# Binder mutations against 6-carboxy-5,6,7,8-tetrahydropterin synthase

The target is 6-carboxy-5,6,7,8-tetrahydropterin synthase from the Bacteroidota/Chlorobiota group.

Target sequence: MKTTIAKEFKWEMSHRLPYHNGPCRNIHGHTYKMRIEISGEPDKQGMLIDYFTITKIVEPLLEKLDHCFVCDDKDIDLIEFLKKMNFKILIIPYYSTAENLAKYIIFELIPHFETFVNIERIKVRVYETDDVYAELFFEFNRN

Starting binder sequence: MKLYKFEIYVELYAPGSKRPDVILEVPGSRFSSPEEAREFARSAVEEAAKFMPQLKEYTITVIRN

This is the structural model for those sequences.
Amino acid sequence: MKTTIAKEFKWEMSHRLPYHNGPCRNIHGHTYKMRIEISGEPDKQGMLIDYFTITKIVEPLLEKLDHCFVCDDKDIDLIEFLKKMNFKILIIPYYSTAENLAKYIIFELIPHFETFVNIERIKVRVYETDDVYAELFFEFNRN
Amino acid sequence: MKLYKFEIYVELYAPGSKRPDVILEVPGSRFSSPEEAREFARSAVEEAAKFMPQLKEYTITVIRN
């Protein structure tokens, strides 16, 4: 029997989309929310994975994201300014769209969940606002 | 610039396998073109390769909604 459990996380983060025409080319921030869903077969005790283990896996990533400026690696002038001012930054290899953030996050998490052979599927959904989100599903096709 | 919704499917294979070991699904993602959606998918393959280098073959399917 397949079971899904979910946990939500929030953080504060700033970014900009330097190549877009409109307000998002300016530095701005969001209270981001993400929903992580883990799916698979429960073990003999009926446990898929406990919420503490999920939190322990995710918390180091949240500490990197929280209260930082996320920068794509081509935004060199902004990166140099933020470094000069000794601000907390995270550099990623693509624009900081919700889609790319979800991609970044899910691939940071997959290696930690891969070790649980009963886990078959991971979903990451990233909200920029209450009604705008991007999501990805990653499935181990183990059989 | 206008954005359109795409569904993206990526399948990763070990060499010679007819069955994917990994499936990535990206529903309703927003891009300005099919080419951007495909590049998003290609960069996801690069991310997977960092820790699953044995999955060297892949397919990408991009469908505009």
């Amino acid at each position: 029997m397949k079971t899904t459990i979910a946990k939500e996380f929030k953080w504060e983060m700033s970014h900009r989309l330097p190549y877009h025409n409109g307000p998002c080319r300016n530095i701005h921030g969001h209270t981001y929310k993400m929903r992580i869903e883990i799916s698979g077969e429960p073990d003999k005790q009926g446990m898929l994975i406990d919420y503490f283990t999920i939190t322990k896996i995710v918390e180091p990533l949240l500490e990197k994201l929280d209260h930082c400026f996320v920068c794509d690696d081509k935004d060199i002038d902004l990166i140099e300014f933020l470094k000069k001012m000794n601000f907390k930054i995270l550099i990623i290899p693509y624009y900081s769209t919700a889609e790319n953030l979800a991609k970044y996050i899910i691939f940071e998490l997959i290696p930690h969940f891969e070790t649980f052979v009963n886990i078959e599927r991971i979903k990451v959904r990233v909200y920029e606002t209450d009604d705008v989100y991007a999501e990805l599903f990653f499935e181990f096709n183990r059989n | 610039m206008k954005l359109y919704k795409f569904e993206i499917y990526v399948e990763l294979y070990a060499p010679g396998s007819k069955r994917p070991d990994v499936i990535l699904e990206v529903p309703g993602s927003r891009f300005s073109s099919p080419e951007e959606a495909r590049e998003f998918a290609r960069s996801a393959v690069e991310e997977a390769a960092k820790f699953m280098p044995q999955l060297k073959e892949y397919t990408i399917t991009v469908i505009r909604n």

All structures and outcomes here are computed predictions, and none has been tested by experiment.

## The second strand and nearby packing

Trial 1. Keep, cut or indifferent: tyrosine in place of the binder's Glu25, with phenylalanine in place of Met52?

Result: Keep; predicted binding improves, and this becomes the current lead. Tyr25, on the second strand, gives up a salt bridge to the target's Arg121 but packs against Phe137, retaining the backbone hydrogen bond to it. Loop residue Phe52 meets the target's Phe138, as methionine did, and also reaches Ile110 and Phe140, while the binder's Phe51 loses Ile110. Added aromatic packing may explain the gain, though neither mutation can be credited alone.

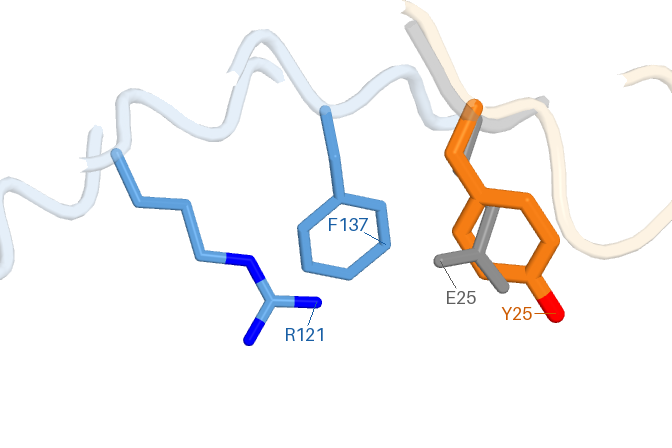
Tyrosine in place of Glu25 near the target's Arg121 and Phe137, with the old side chain gray, the new one orange and target residues blue. In every panel, a dashed line is a polar contact in that particular model; a bond that most other predictions lack is treated as absent in the text.

Trial 2. Does asparagine in place of Ala48, on the binder's helix, improve affinity?

Result: No, predicted affinity drops sharply. Ala48 rests against the target's Phe107, whereas the variant has no reliable docked arrangement. A larger, polar amide probably fits poorly against that ring.

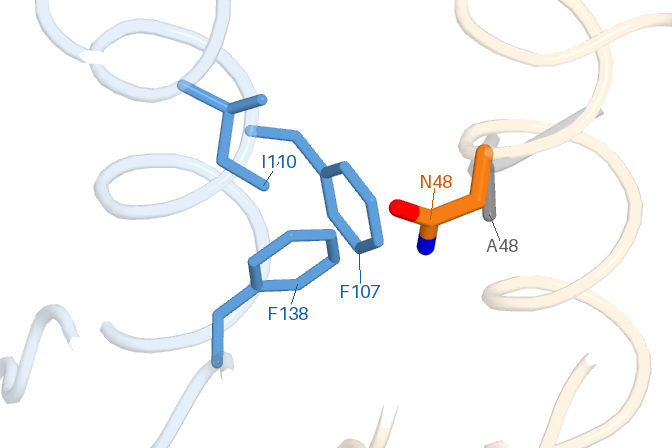
Asparagine in place of Ala48, overlaid on the earlier design's pose, with the target's Phe107, Ile110 and Phe138.

Trial 3. Does alanine in place of the binder's Val26 weaken or strengthen the association?

Result: It is predicted to do neither, so the current lead stays. Valine leans on the target's Leu136, but alanine finds no stable contact. The binder shifts, losing the hydrogen bond from its Tyr4 to the target's Tyr133 backbone and the salt bridge from its Arg30 to Glu128, at little apparent cost.

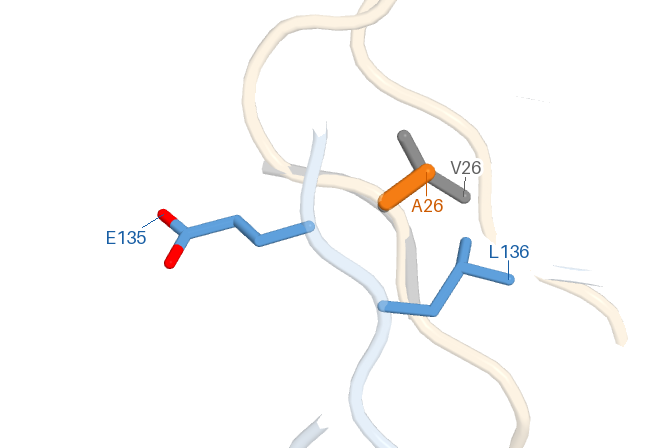
Alanine in place of Val26, with the target's Glu135 and Leu136.

Trial 4. Would a binder with arginine in place of Leu24 outcompete the current lead?

Result: No, it is predicted to lose badly. Leu24 nestles against the target's Leu136 and Phe138, and with arginine no convincing complex forms. Burying a charge among these hydrophobic side chains is likely to be costly.

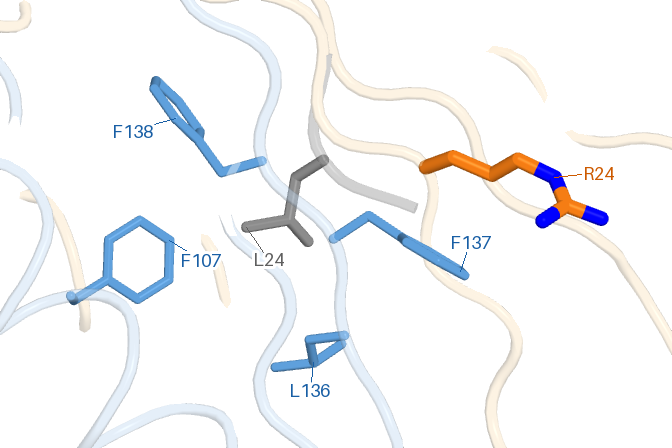
Arginine in place of Leu24, with the target's Phe107, Leu136, Phe137 and Phe138.

## The sheet and its flanks

Trial 5. A quick check on glutamate in place of the binder's Tyr4, with glutamine in place of Arg30: gain, loss or wash?

Result: A predicted wash, and neither is kept. On the first strand, Glu4 loses the hydrogen bond to the target's Tyr133 backbone. On the third, Gln30 retains the backbone hydrogen bond to the target's Glu99 but, being uncharged, forfeits the salt bridges to Glu99 and Glu128. These polar links appear dispensable, perhaps because water competes for them.

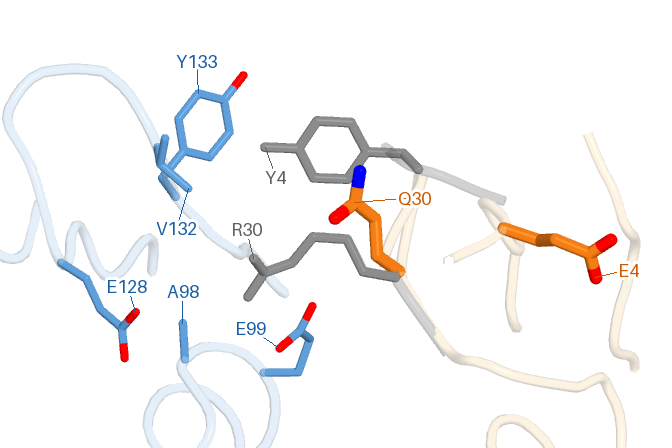
Glutamine in place of Arg30 and glutamate in place of Tyr4, with the target's Ala98, Glu99, Glu128, Val132 and Tyr133.

Trial 6. What is the call on alanine in place of the binder's Val22: keep, cut or indifferent?

Result: Keep; modelled binding improves, giving a new current lead. Both side chains touch the target's Phe138, and the binder's Phe52 now also reaches Glu114. A methyl group may let the strand settle more comfortably, although the contacts do not establish this.

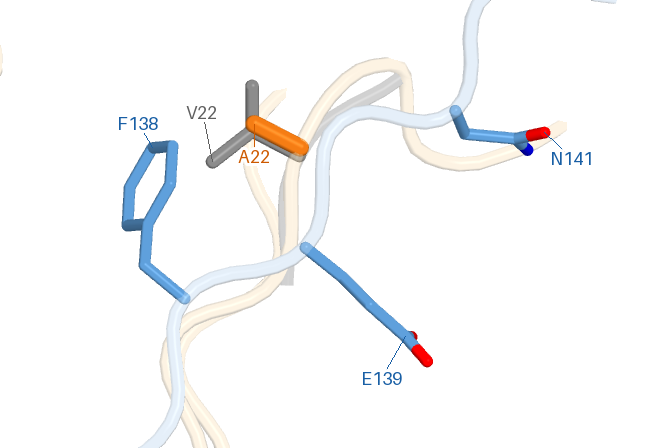
Alanine in place of Val22, with the target's Phe138, Glu139 and Asn141.

Trial 7. Does affinity rise with tryptophan in place of the binder's Pro20 and asparagine in place of Glu47?

Result: No, computed affinity is steady, so the current lead stands. Loop residue Trp20 preserves the backbone hydrogen bond to the target's Asn141 and adds packing against Glu139 and Asn141. On the helix, Asn47 still touches the target's Phe107 and adds a hydrogen bond to Tyr94, while the binder's Arg30 loses Glu128. More contacts need not make a better design.

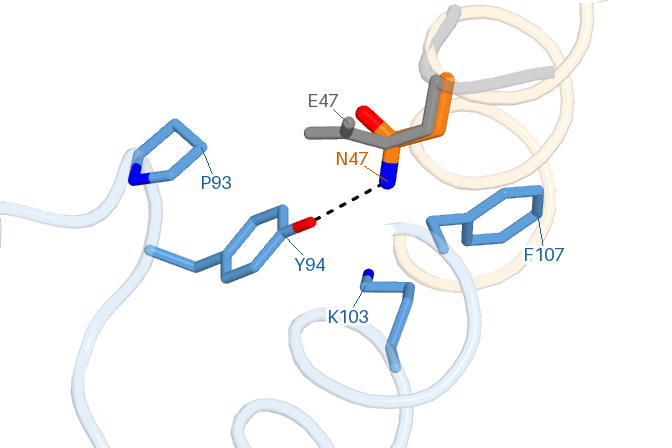
Asparagine in place of Glu47, with the target's Pro93, Tyr94, Lys103 and Phe107.

Trial 8. Do glutamate in place of the binder's Leu24 and threonine in place of Ser29 strengthen or weaken the association?

Result: They greatly weaken it in the prediction, leaving no dependable pose. Ser29, on the third strand, only grazes the target's Glu99, whereas Leu24 lies against Leu136 and Phe138. The mutations are not separated, but the arginine trial suggests that charge of either sign at position 24 is the problem.

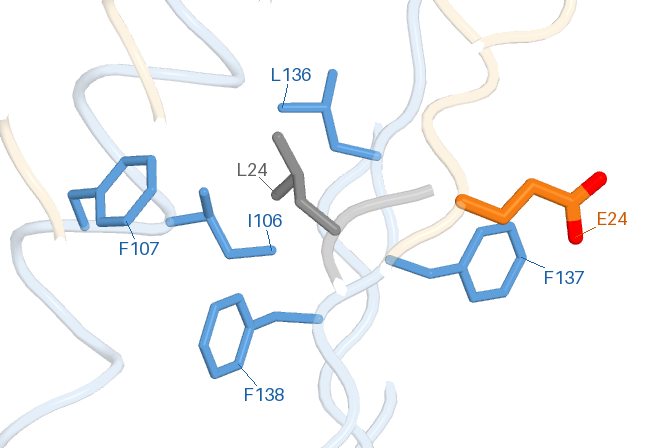
Glutamate in place of Leu24, overlaid on the earlier design's pose, with the target's Ile106, Phe107, Leu136, Phe137 and Phe138.

## The helix face

Trial 9. Would proline in place of the binder's Ala44 outcompete the current lead?

Result: No, it is expected to lose by a wide margin. Proline keeps alanine's contact with the target's Phe107 and adds Lys103. However, the binder's Ala48 loses Phe107, and its Arg30 loses the backbone hydrogen bond to Glu99 and the salt bridge to Glu128. Proline lacks the amide hydrogen that helices rely on and probably distorts this one.

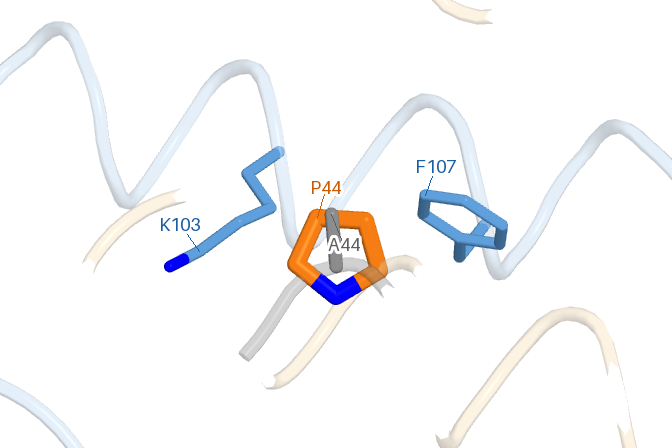
Proline in place of Ala44, with the target's Lys103 and Phe107.

Trial 10. Gain, loss or wash for valine in place of the binder's Phe40?

Result: A large predicted loss. Phe40 spans the target's Glu99, Asn100, Lys103 and Leu136, and has a backbone hydrogen bond with Lys103. With valine, the binder's placement becomes uncertain. A short, branched side chain probably cannot fill the ring's space.

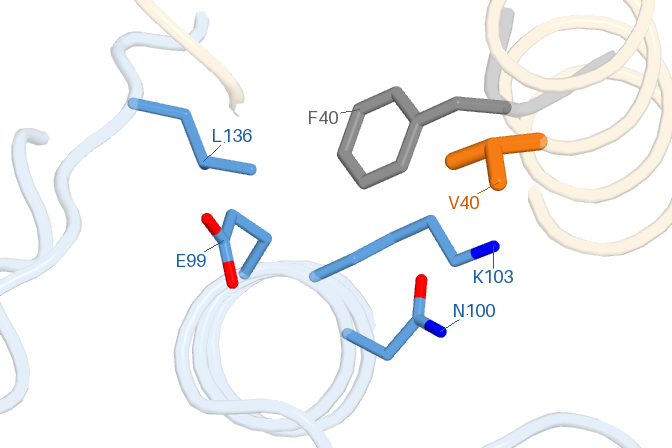
Valine in place of Phe40, with the target's Glu99, Asn100, Lys103 and Leu136.

Trial 11. Keep, cut or indifferent on leucine in place of the binder's Glu47?

Result: Indifferent; predicted binding is flat, and glutamate stays. Leucine retains the contact with the target's Phe107 and adds Lys103, while the binder's Phe52 loses Phe140. Position 47 seems to accept charged, polar and hydrophobic side chains alike.

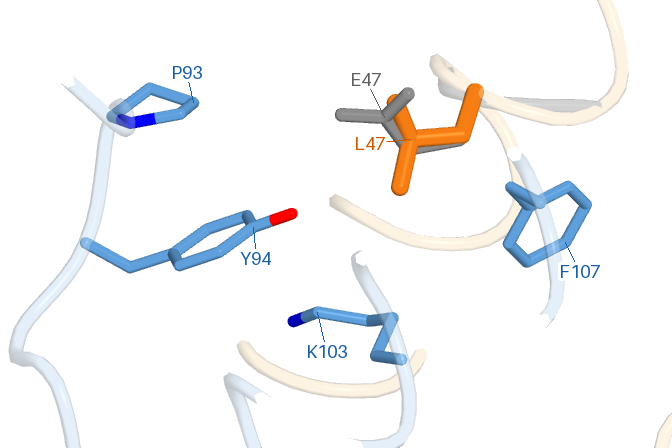
Leucine in place of Glu47, with the target's Pro93, Tyr94, Lys103 and Phe107.

## Along the paired strand and across to the helix

Trial 12. Is affinity improved by leucine in place of the binder's Pro20, with serine in place of Ala22?

Result: No, predicted affinity falls steeply. Leu20 keeps the backbone hydrogen bond to the target's Asn141, and Ser22 still meets Phe138. The binder's Ala44 gains Lys103 and its Arg30 loses Glu128, which hardly explains the drop. A hydroxyl beside Phe138 may be unfavorable, but leucine could also contribute.

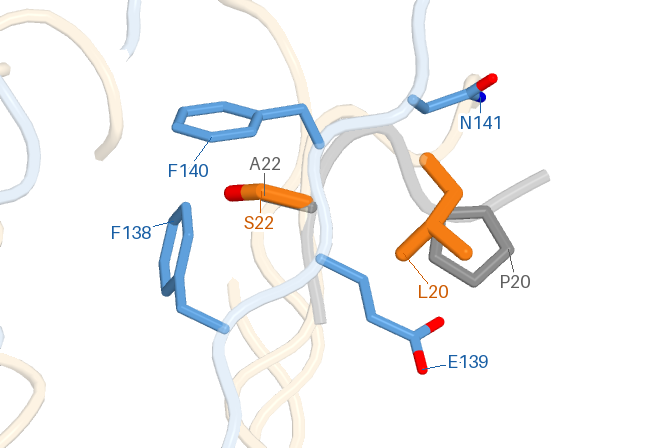
Serine in place of Ala22 and leucine in place of Pro20, with the target's Phe138, Glu139, Phe140 and Asn141.

Trial 13. With Ala22 now in the binder, does alanine in place of Val26 weaken or strengthen the association?

Result: It strengthens the predicted association and becomes the current lead. Valine's packing against the target's Leu136 gives way to a faint brush with Glu135 and Leu136, and the binder's Leu24 also loses Leu136. The contacts do not account for the gain. This mutation was neutral alongside Val22, so its effect may depend on the rest of the strand.

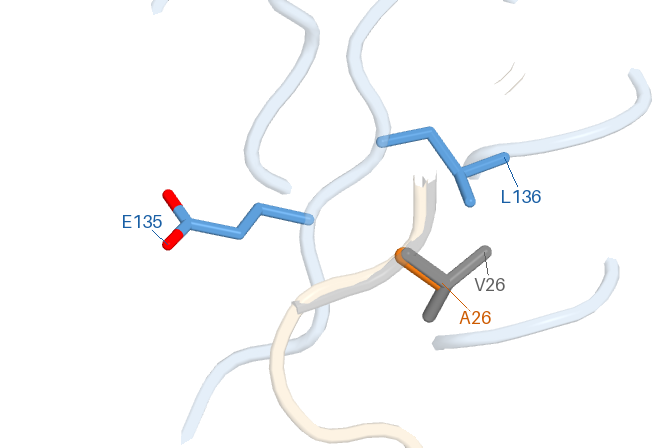
Alanine in place of Val26, with the target's Glu135 and Leu136.

Trial 14. Would a binder with phenylalanine in place of Tyr25 and valine in place of Phe52 outcompete the current lead?

Result: No, it is predicted to lose. Phe25 reproduces tyrosine's packing and backbone hydrogen bond with the target's Phe137. Val52 has no lasting contact, where phenylalanine reached the target's Ile110, Glu114 and Phe138. That lost reach is the likelier cause, although it is not tested alone.

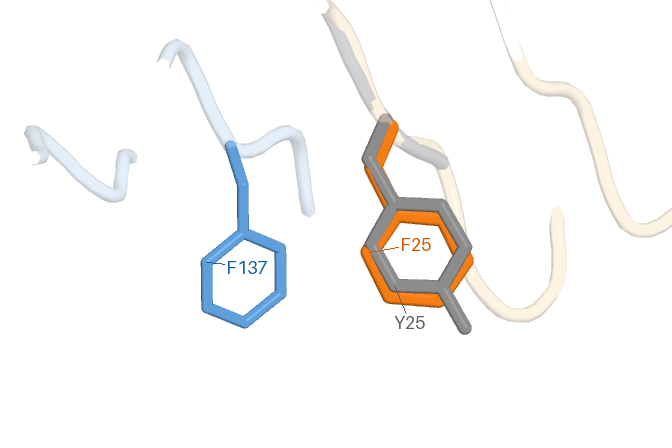
Phenylalanine in place of Tyr25, with the target's Phe137.

Trial 15. Lysine in place of the binder's Tyr25: gain, loss or wash?

Result: A wash in the prediction, so tyrosine stays. Lysine keeps the packing and backbone hydrogen bond with the target's Phe137 and adds a salt bridge to Glu139. The binder's Leu24 and Ala26 settle onto Leu136, while its Arg30 loses Glu128. A long aliphatic stem can apparently substitute for the ring.

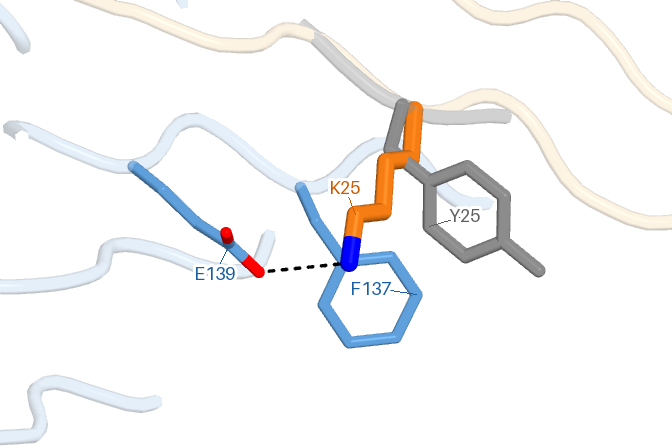
Lysine in place of Tyr25, with the target's Phe137 and Glu139.

Trial 16. Is methionine in place of the binder's Phe40 a keep, a cut or indifferent?

Result: Cut; computed binding worsens. Methionine holds on to the target's Leu136 but loses the packing against Glu99, Asn100 and Lys103, along with the backbone hydrogen bond. Taken with the valine trial, this suggests the site needs a broad ring as well as hydrophobicity.

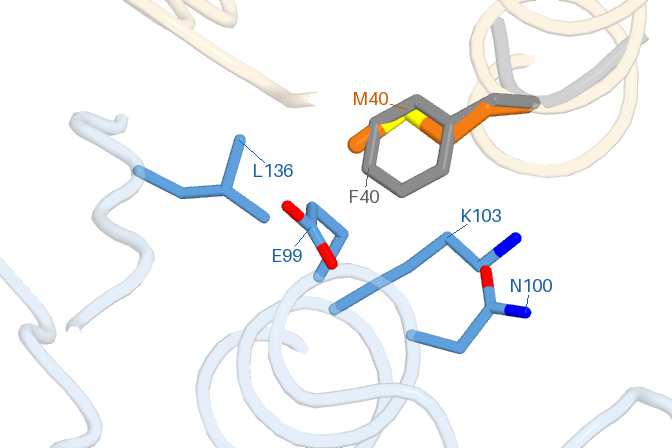
Methionine in place of Phe40, with the target's Glu99, Asn100, Lys103 and Leu136.

## What the target wants

The best design comes from trial 13 and carries Ala22, Tyr25, Ala26 and Phe52. It is predicted to bind far better than the starting design, with a confidently modelled interface.

Final binder sequence: MKLYKFEIYVELYAPGSKRPDAILYAPGSRFSSPEEAREFARSAVEEAAKFFPQLKEYTITVIRN

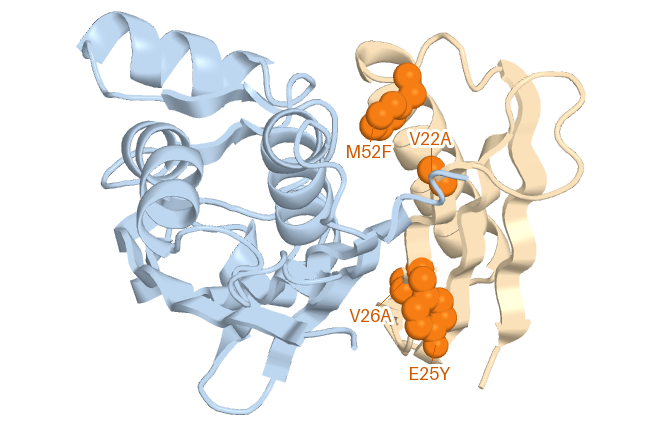
The whole final complex, with the target pale blue, the binder pale orange and side chains that differ from the start shown as orange spheres.

The predictions favor a binder strand whose backbone, at positions 21, 23 and 25, pairs with the target's Asn141, Glu139 and Phe137. On that strand they favor hydrophobic Leu24 against the target's Ile106, Phe107 and Phe138, with small alanines at positions 22 and 26.

On the binder's helix, they favor aromatic Phe40 across the target's Glu99, Asn100, Lys103 and Leu136, and alanines at positions 44 and 48 against Phe107. Just beyond the helix, a large hydrophobic residue such as Phe52 appears useful for reaching the target's Ile110 and Phe138.

Binder positions 25 and 47 tolerate varied chemistry, and the salt bridges from Arg30 look optional. The predictions argue against charge at position 24, valine or methionine at 40, proline at 44 and asparagine at 48. Serine at 22 and valine at 52 are also suspect, though each is seen only alongside another mutation.